# Building an antibody interface on a RelE/ParE toxin

A glutamate sat on a helix among tyrosine, leucine, isoleucine and methionine, a negative charge in a largely hydrophobic patch. It marked the site for an antibody Fv designed against a type II toxin-antitoxin system RelE/ParE family toxin from Methylocystaceae. All structures and binding outcomes here were predicted by a model, not measured.

Target sequence: MRQLVYSGAARRSRGELLEYLTIEMGAEALARPIVSRIEEQCSKLAEPPTILGRPCDDLSPGLRSFPFRGYATFMRYRETTLEIVNILHSRRGPDAIMSANEH

Starting antibody: VH: QVQLVQSGAEVKKPGSSVKVSCKASGYTFTGDFASWVRQAPGQGLEYLGYINSDFDLINYNDKFKGRVTITADKSTSTAYMELSSLRSEDTAVYYCARHGEPGGGSFLKVWGQGTMVTVSS VL: DVVMTQSPLSLPVTLGQPASISCRSSQSRSDKKANLSFYWFQQRPGQSPRRLIYKASTRDSGVPDRFSGSGSGTDFTLKISRVEAEDVGVYYCMQKVNGQGTFGQGTKLEIK

HC and LC denote the antibody's heavy and light chains, each numbered sequentially.

At the start, that glutamate, target E24, formed hydrogen bonds with HC H99 and S106, while HC F33 lay against its helix. HC F55 rested among target I34, I38, R69 and Y71, and HC D32 met the target loop bearing H89 and R91. Each round tested a variant against the working design, the best one so far.

## The helix face and its surroundings

In round 1, HC F33V lowered predicted affinity. The phenylalanine, in CDR-H1, had covered target Y20, L21, E24 and M25, whereas the variant could not be placed reliably. Valine was probably too short to span that surface.

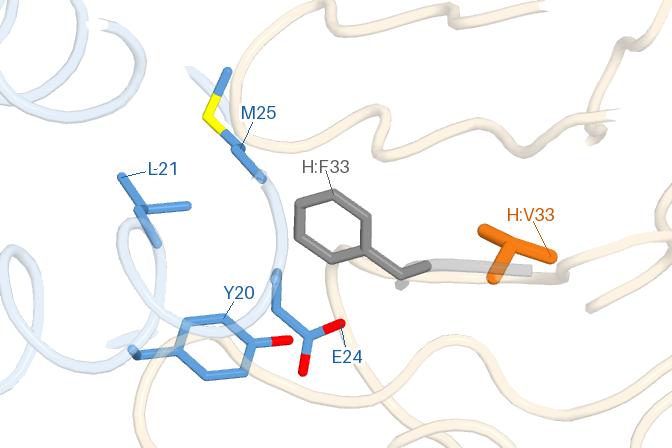
HC F33V overlaid on the earlier pose, with the old side chain in gray, the new one in orange, and target Y20, L21, E24 and M25 in blue. Dashes in these pictures mark polar contacts in a single prediction; the discussion ignores those that don't recur across predictions.

Round 2 combined HC G31I, HC R98Y and LC G99L, and predicted binding was greatly reduced. HC G31 had grazed target Y20, HC R98 had sat near the similarly charged target R91, and LC G99 had shared a backbone hydrogen bond with target M25. No dependable pose emerged. Replacing glycines can crowd or strain a loop, but no single mutation could be blamed.

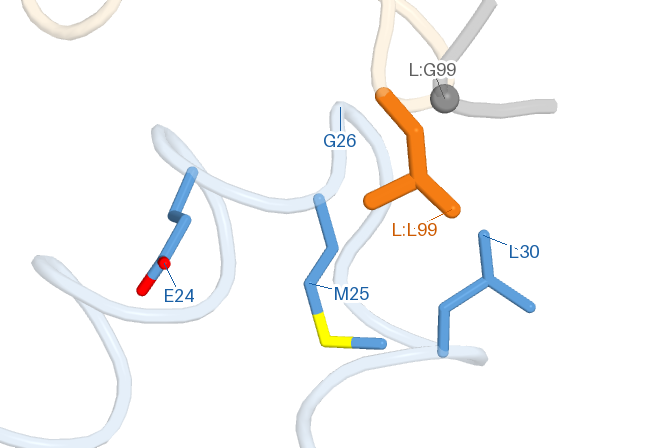
LC G99L with target E24, M25, G26 and L30.

With HC F33R in round 3, the modelled interaction got weaker. The variant's position on the target was uncertain. Arginine has ample length, but its flexible, charged side chain was presumably a poor substitute for a ring lying against target Y20, L21 and M25, even with the acidic E24 nearby.

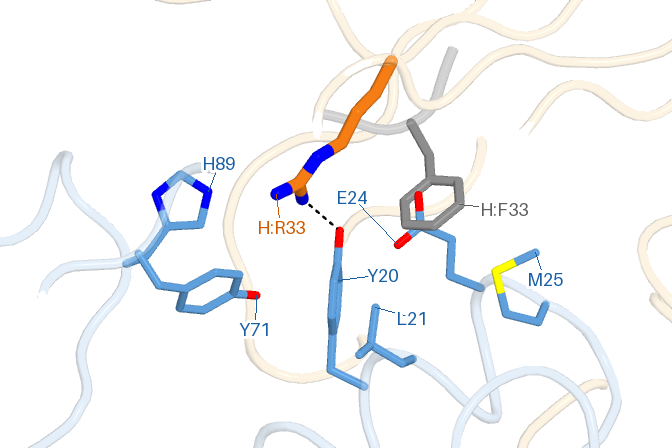
HC F33R with target Y20, L21, E24, M25, Y71 and H89.

Round 4 tested HC G100R, and predicted affinity decreased. This CDR-H3 glycine had only brushed target Y20, and the arginine variant gave no trustworthy arrangement. The position may have lacked room for a large side chain.

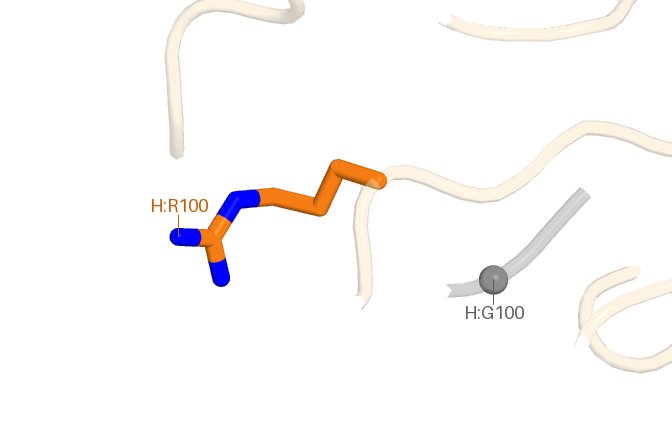
HC G100R overlaid on the earlier pose.

HC L57G, in round 5, reduced predicted binding. The CDR-H2 leucine had rested on target M25 and I34. The new complex was too uncertain to interpret, but glycine offers no side chain to cover those nonpolar residues. The starting antibody remained the working design.

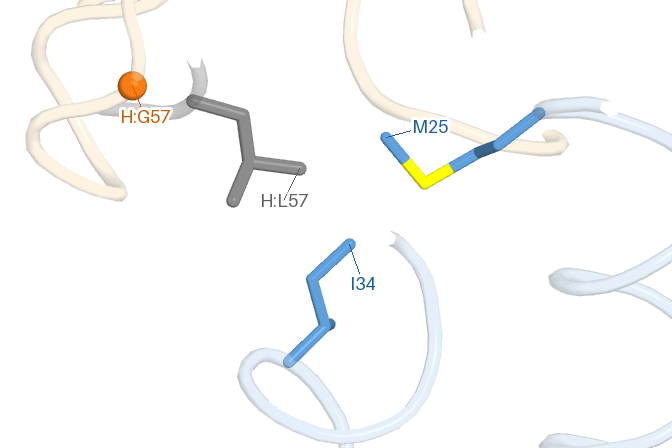
HC L57G with target M25 and I34.

## The edges of the heavy-chain loops

Round 6 introduced HC T30N, and predicted affinity increased. Neither threonine nor asparagine kept a consistent contact with the target from this CDR-H1 position, so the contacts did not explain the gain. The mutation was carried forward.

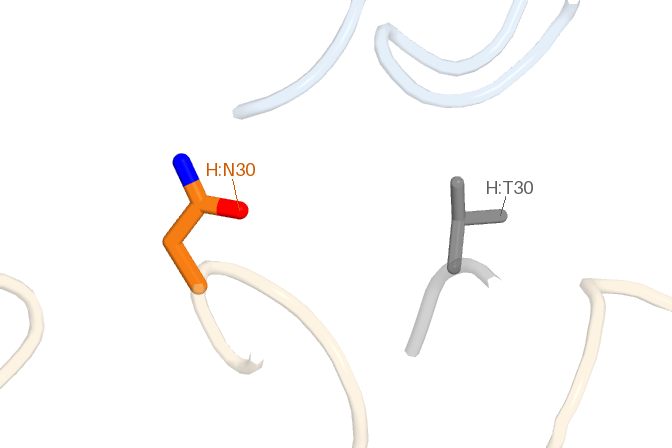
HC T30N, with the earlier antibody overlaid on the new pose.

In round 7, HC K109E improved predicted binding and joined the working design. Neither residue at this CDR-H3 position touched the target steadily. Reversing the charge may have suited the basic loop bearing target R91 and R92, since charges act at a distance, but no direct contact confirmed this.

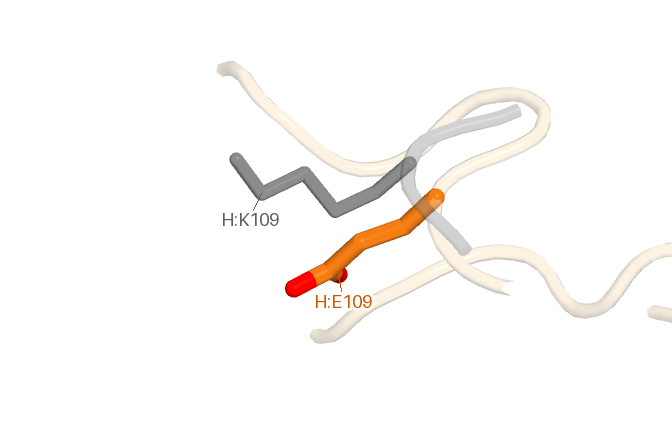
HC K109E in close-up.

## The hydrophobic surface between the helices

Round 8 paired HC Y50N with HC P102Y, and predicted affinity was far lower. HC Y50 had lightly touched target E24 and M25, and HC P102 had leaned on target Y20. The variant had no reliable placement. Exchanging a compact, rigid proline for tyrosine could have distorted CDR-H3, although its effect could not be separated from that of the other mutation.

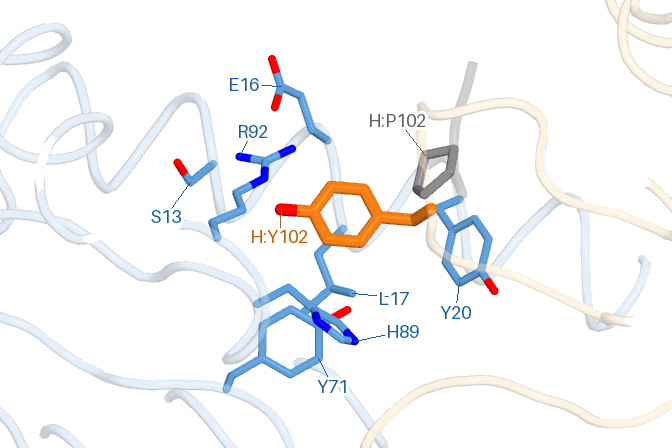
HC P102Y with nearby target residues, including L17, Y20, Y71 and H89.

HC F33L made the modelled interaction much weaker in round 9. Phenylalanine had lain against target Y20, L21 and E24, while leucine held no lasting contact. The antibody shifted: HC D32 lost a hydrogen bond to target Y20, and HC F55 lost its backbone hydrogen bond to target R37 and its contact with I38. Alongside valine and arginine, this suggested a need for a broad, flat ring that hydrophobicity alone could not meet.

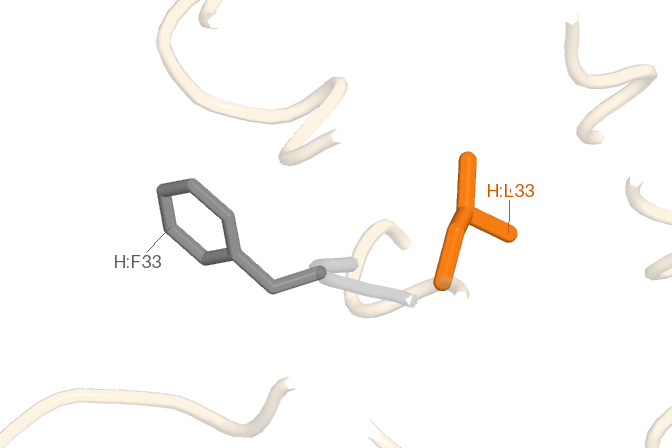
HC F33L, with the earlier antibody overlaid on the new pose.

In round 10, HC L57Y decreased predicted affinity. Tyrosine kept the contact with target M25 but met L30 in place of I34, and HC D32 lost its hydrogen bond to target Y20. Since glycine had also fared worse, a medium-sized nonpolar side chain seemed the better fit. Nothing from rounds 8 to 10 was kept.

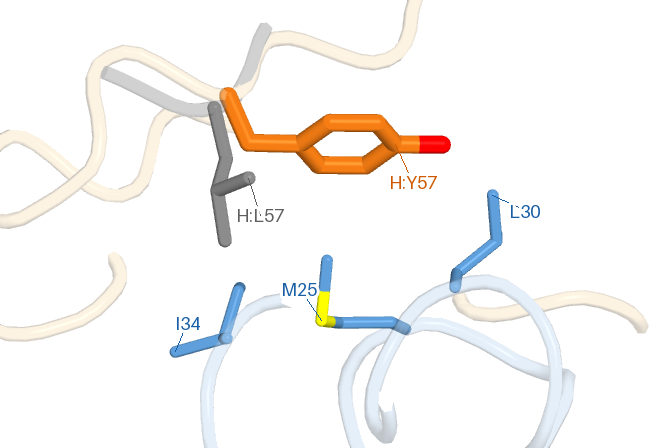
HC L57Y with target M25, L30 and I34.

## CDR-H3 between the glutamate and the basic loop

Round 11 brought HC I58L and HC F107G together, and predicted affinity rose sharply. HC position 58 made no stable target contact before or after. HC F107 had only skimmed target E24, but the glycine's backbone formed a hydrogen bond to it. New backbone hydrogen bonds also linked HC H99 to target R91 and HC G100 to target Y20, while HC R98 settled against target R91.

These gains came at the cost of the hydrogen bonds from HC D32 to target Y20 and HC F55 to target R37, and of the salt bridge from HC D56 to target R69. Removing a bulky ring plausibly let the CDR-H3 backbone approach the target, though neither mutation was tested alone. Both were kept.

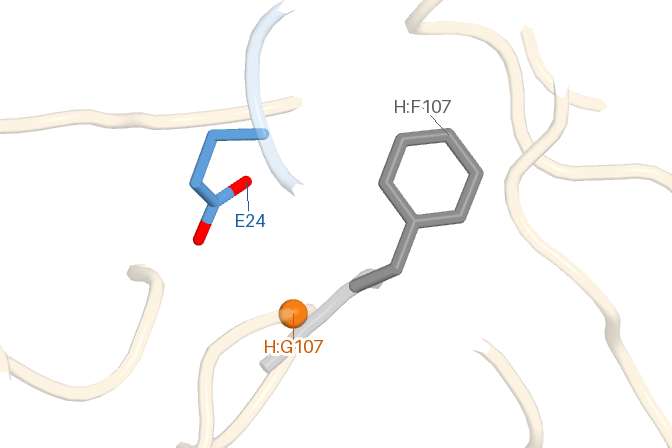
HC F107G with target E24.

In round 12, HC R98Q, E101D and S106G strengthened the modelled interaction, and all entered the working design. Glutamine at HC 98 made no regular contact and removed a positive charge from beside target R91. The shorter acid at HC 101 moved its salt bridge from target R91 to R92, while lying against H89 and R91. Glycine at HC 106 only brushed target Y20 and E24, where serine had fitted closely.

Elsewhere, HC E109 replaced HC D32 as a salt-bridge partner of target R91, and HC H99 lost its packing against target E24. Better charge matching around the basic loop was a plausible explanation, but the credit belonged to the set.

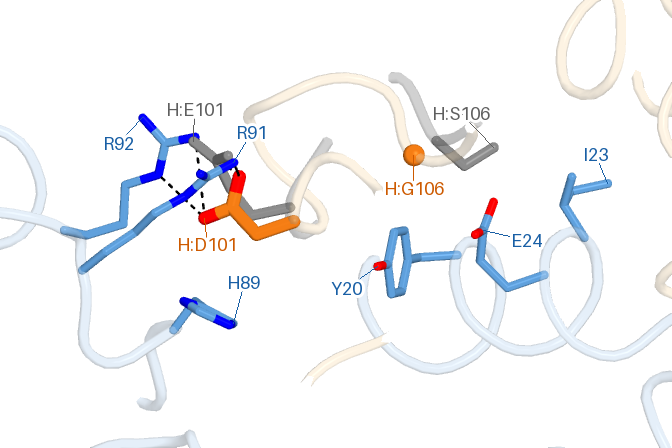
HC E101D and S106G with target Y20, I23, E24, H89, R91 and R92.

Round 13 tested HC G100L, which greatly reduced predicted binding. The glycine's backbone hydrogen bond to target Y20 disappeared, and leucine scarcely reached target R91. HC D32 and D101 lost their packing against target H89, as did HC P102 against target Y71. New contacts from HC D32 and H99 to target Y20, and from HC D56 to target R69, did not compensate. As with arginine, a side chain here seemed to disturb the loop's fit, and glycine stayed.

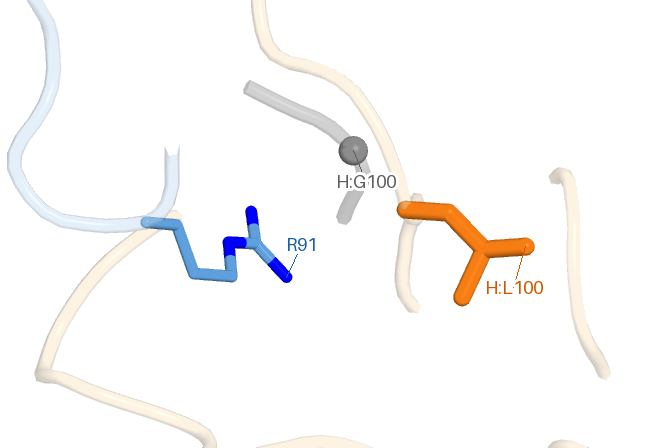
HC G100L with target R91.

## The light-chain rim and the heavy-chain centre

LC N98D, in round 14, left predicted binding essentially unchanged. Asparagine and aspartate alike made only glancing contact with target M25 and G26, so the added charge apparently found little to attract or repel. The mutation was not adopted.

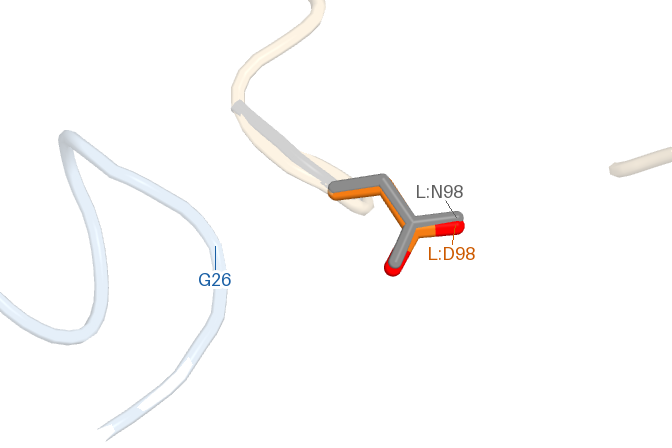
LC N98D with target G26.

Round 15 combined HC L57I, P102N and G107Q, and predicted affinity dropped steeply. Isoleucine retained target M25 and added I34, while glutamine kept the backbone hydrogen bond to target E24 and bonded to it further. However, asparagine touched only target Y20, where proline had also reached Y71 and H89.

The antibody moved, gaining a salt bridge from HC D56 to target R69 but losing those from HC E109 to target R91 and LC K32 to target E19. Loss of the proline, shared with round 8, was a possible cause but was never isolated. Extra local hydrogen bonds did not guarantee a better overall fit.

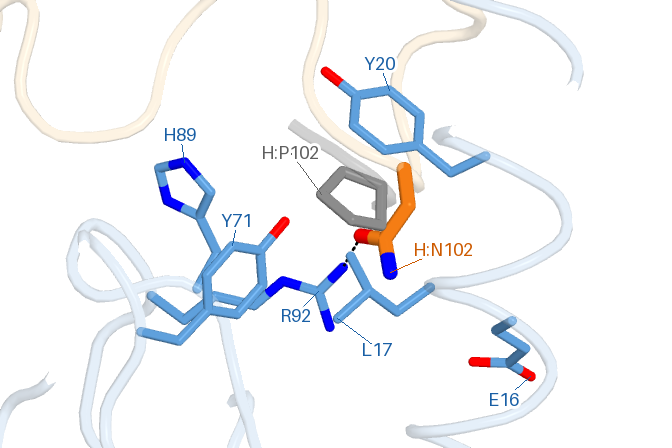
HC P102N with target E16, L17, Y20, Y71, H89 and R92.

With HC Y50H and LC K32R in round 16, predicted affinity was lower. Histidine kept a faint contact with target E24 but not M25, and arginine preserved the lysine's salt bridge to target E19. HC D32 no longer lay against target H89. These modest changes did not clearly explain the decrease or single out either mutation.

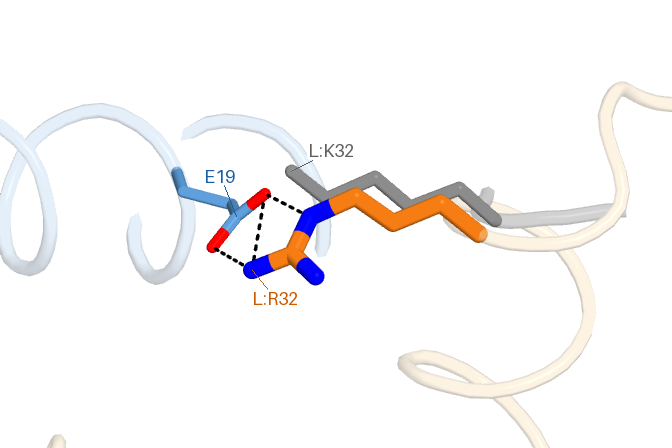
LC K32R with target E19.

In round 17, HC D32R, F33M and G106N made the modelled interaction far weaker. Arginine lost the aspartate's hydrogen bond and packing with target H89, and methionine merely grazed target Y20 where phenylalanine had covered the helix face. Asparagine did settle against target Y20 and I23. In the altered pose, HC F55 reached target L17 and L21, while HC D54 and F55 lost their hold on target R69. The missing ring and the added positive charge near the basic loop could each have contributed.

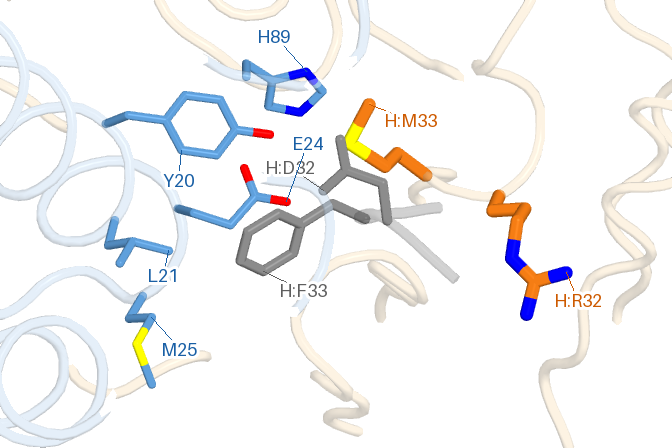
HC F33M and D32R with target Y20, L21, E24, M25 and H89.

## The interface as a whole

The working design from round 12 ranked best, with far higher predicted affinity than the start and a confidently modelled interface. It carried HC T30N, I58L, R98Q, E101D, S106G, F107G and K109E, with the light chain unchanged.

Final antibody: VH: QVQLVQSGAEVKKPGSSVKVSCKASGYTFNGDFASWVRQAPGQGLEYLGYINSDFDLLNYNDKFKGRVTITADKSTSTAYMELSSLRSEDTAVYYCAQHGDPGGGGGLEVWGQGTMVTVSS VL: DVVMTQSPLSLPVTLGQPASISCRSSQSRSDKKANLSFYWFQQRPGQSPRRLIYKASTRDSGVPDRFSGSGSGTDFTLKISRVEAEDVGVYYCMQKVNGQGTFGQGTKLEIK

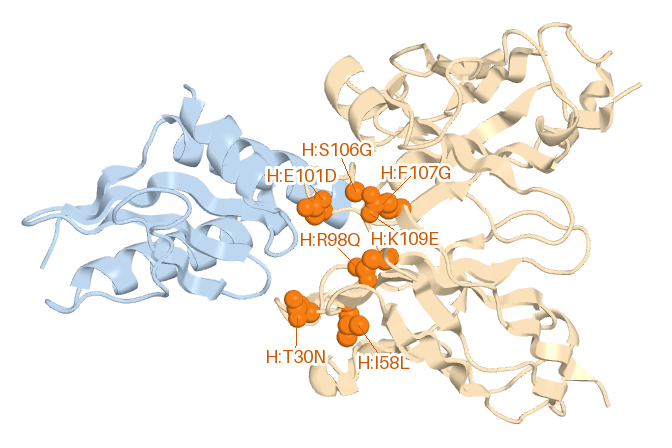
The final complex, with the target in pale blue, the antibody in pale orange, and side chains that differ from the start as orange spheres.

On the hydrophobic surface, the predictions favored phenylalanine at HC 33 across target Y20, L21, E24 and M25, and leucine at HC 57 beside target M25. HC F55, never varied, covered target I34, I38 and Y71. HC P102 spanned target Y20, Y71 and H89 and appeared worth keeping, although it was only replaced in combinations.

Along the helix, they favored an accessible CDR-H3 backbone, with glycines at HC 100 and 107 bonding to target Y20 and E24, respectively. HC H99 and LC K96 supplied further polar partners for target E24, and LC K32 paired with target E19. At the basic loop, the preferred design presented acids: HC D32 to target H89, HC D101 to target R92, and HC E109 to target R91.

The predictions argued against giving up the ring at HC 33, adding bulk at HC 100, or making HC 57 much smaller or larger. More tentatively, they also favored keeping positive charge away from target R91.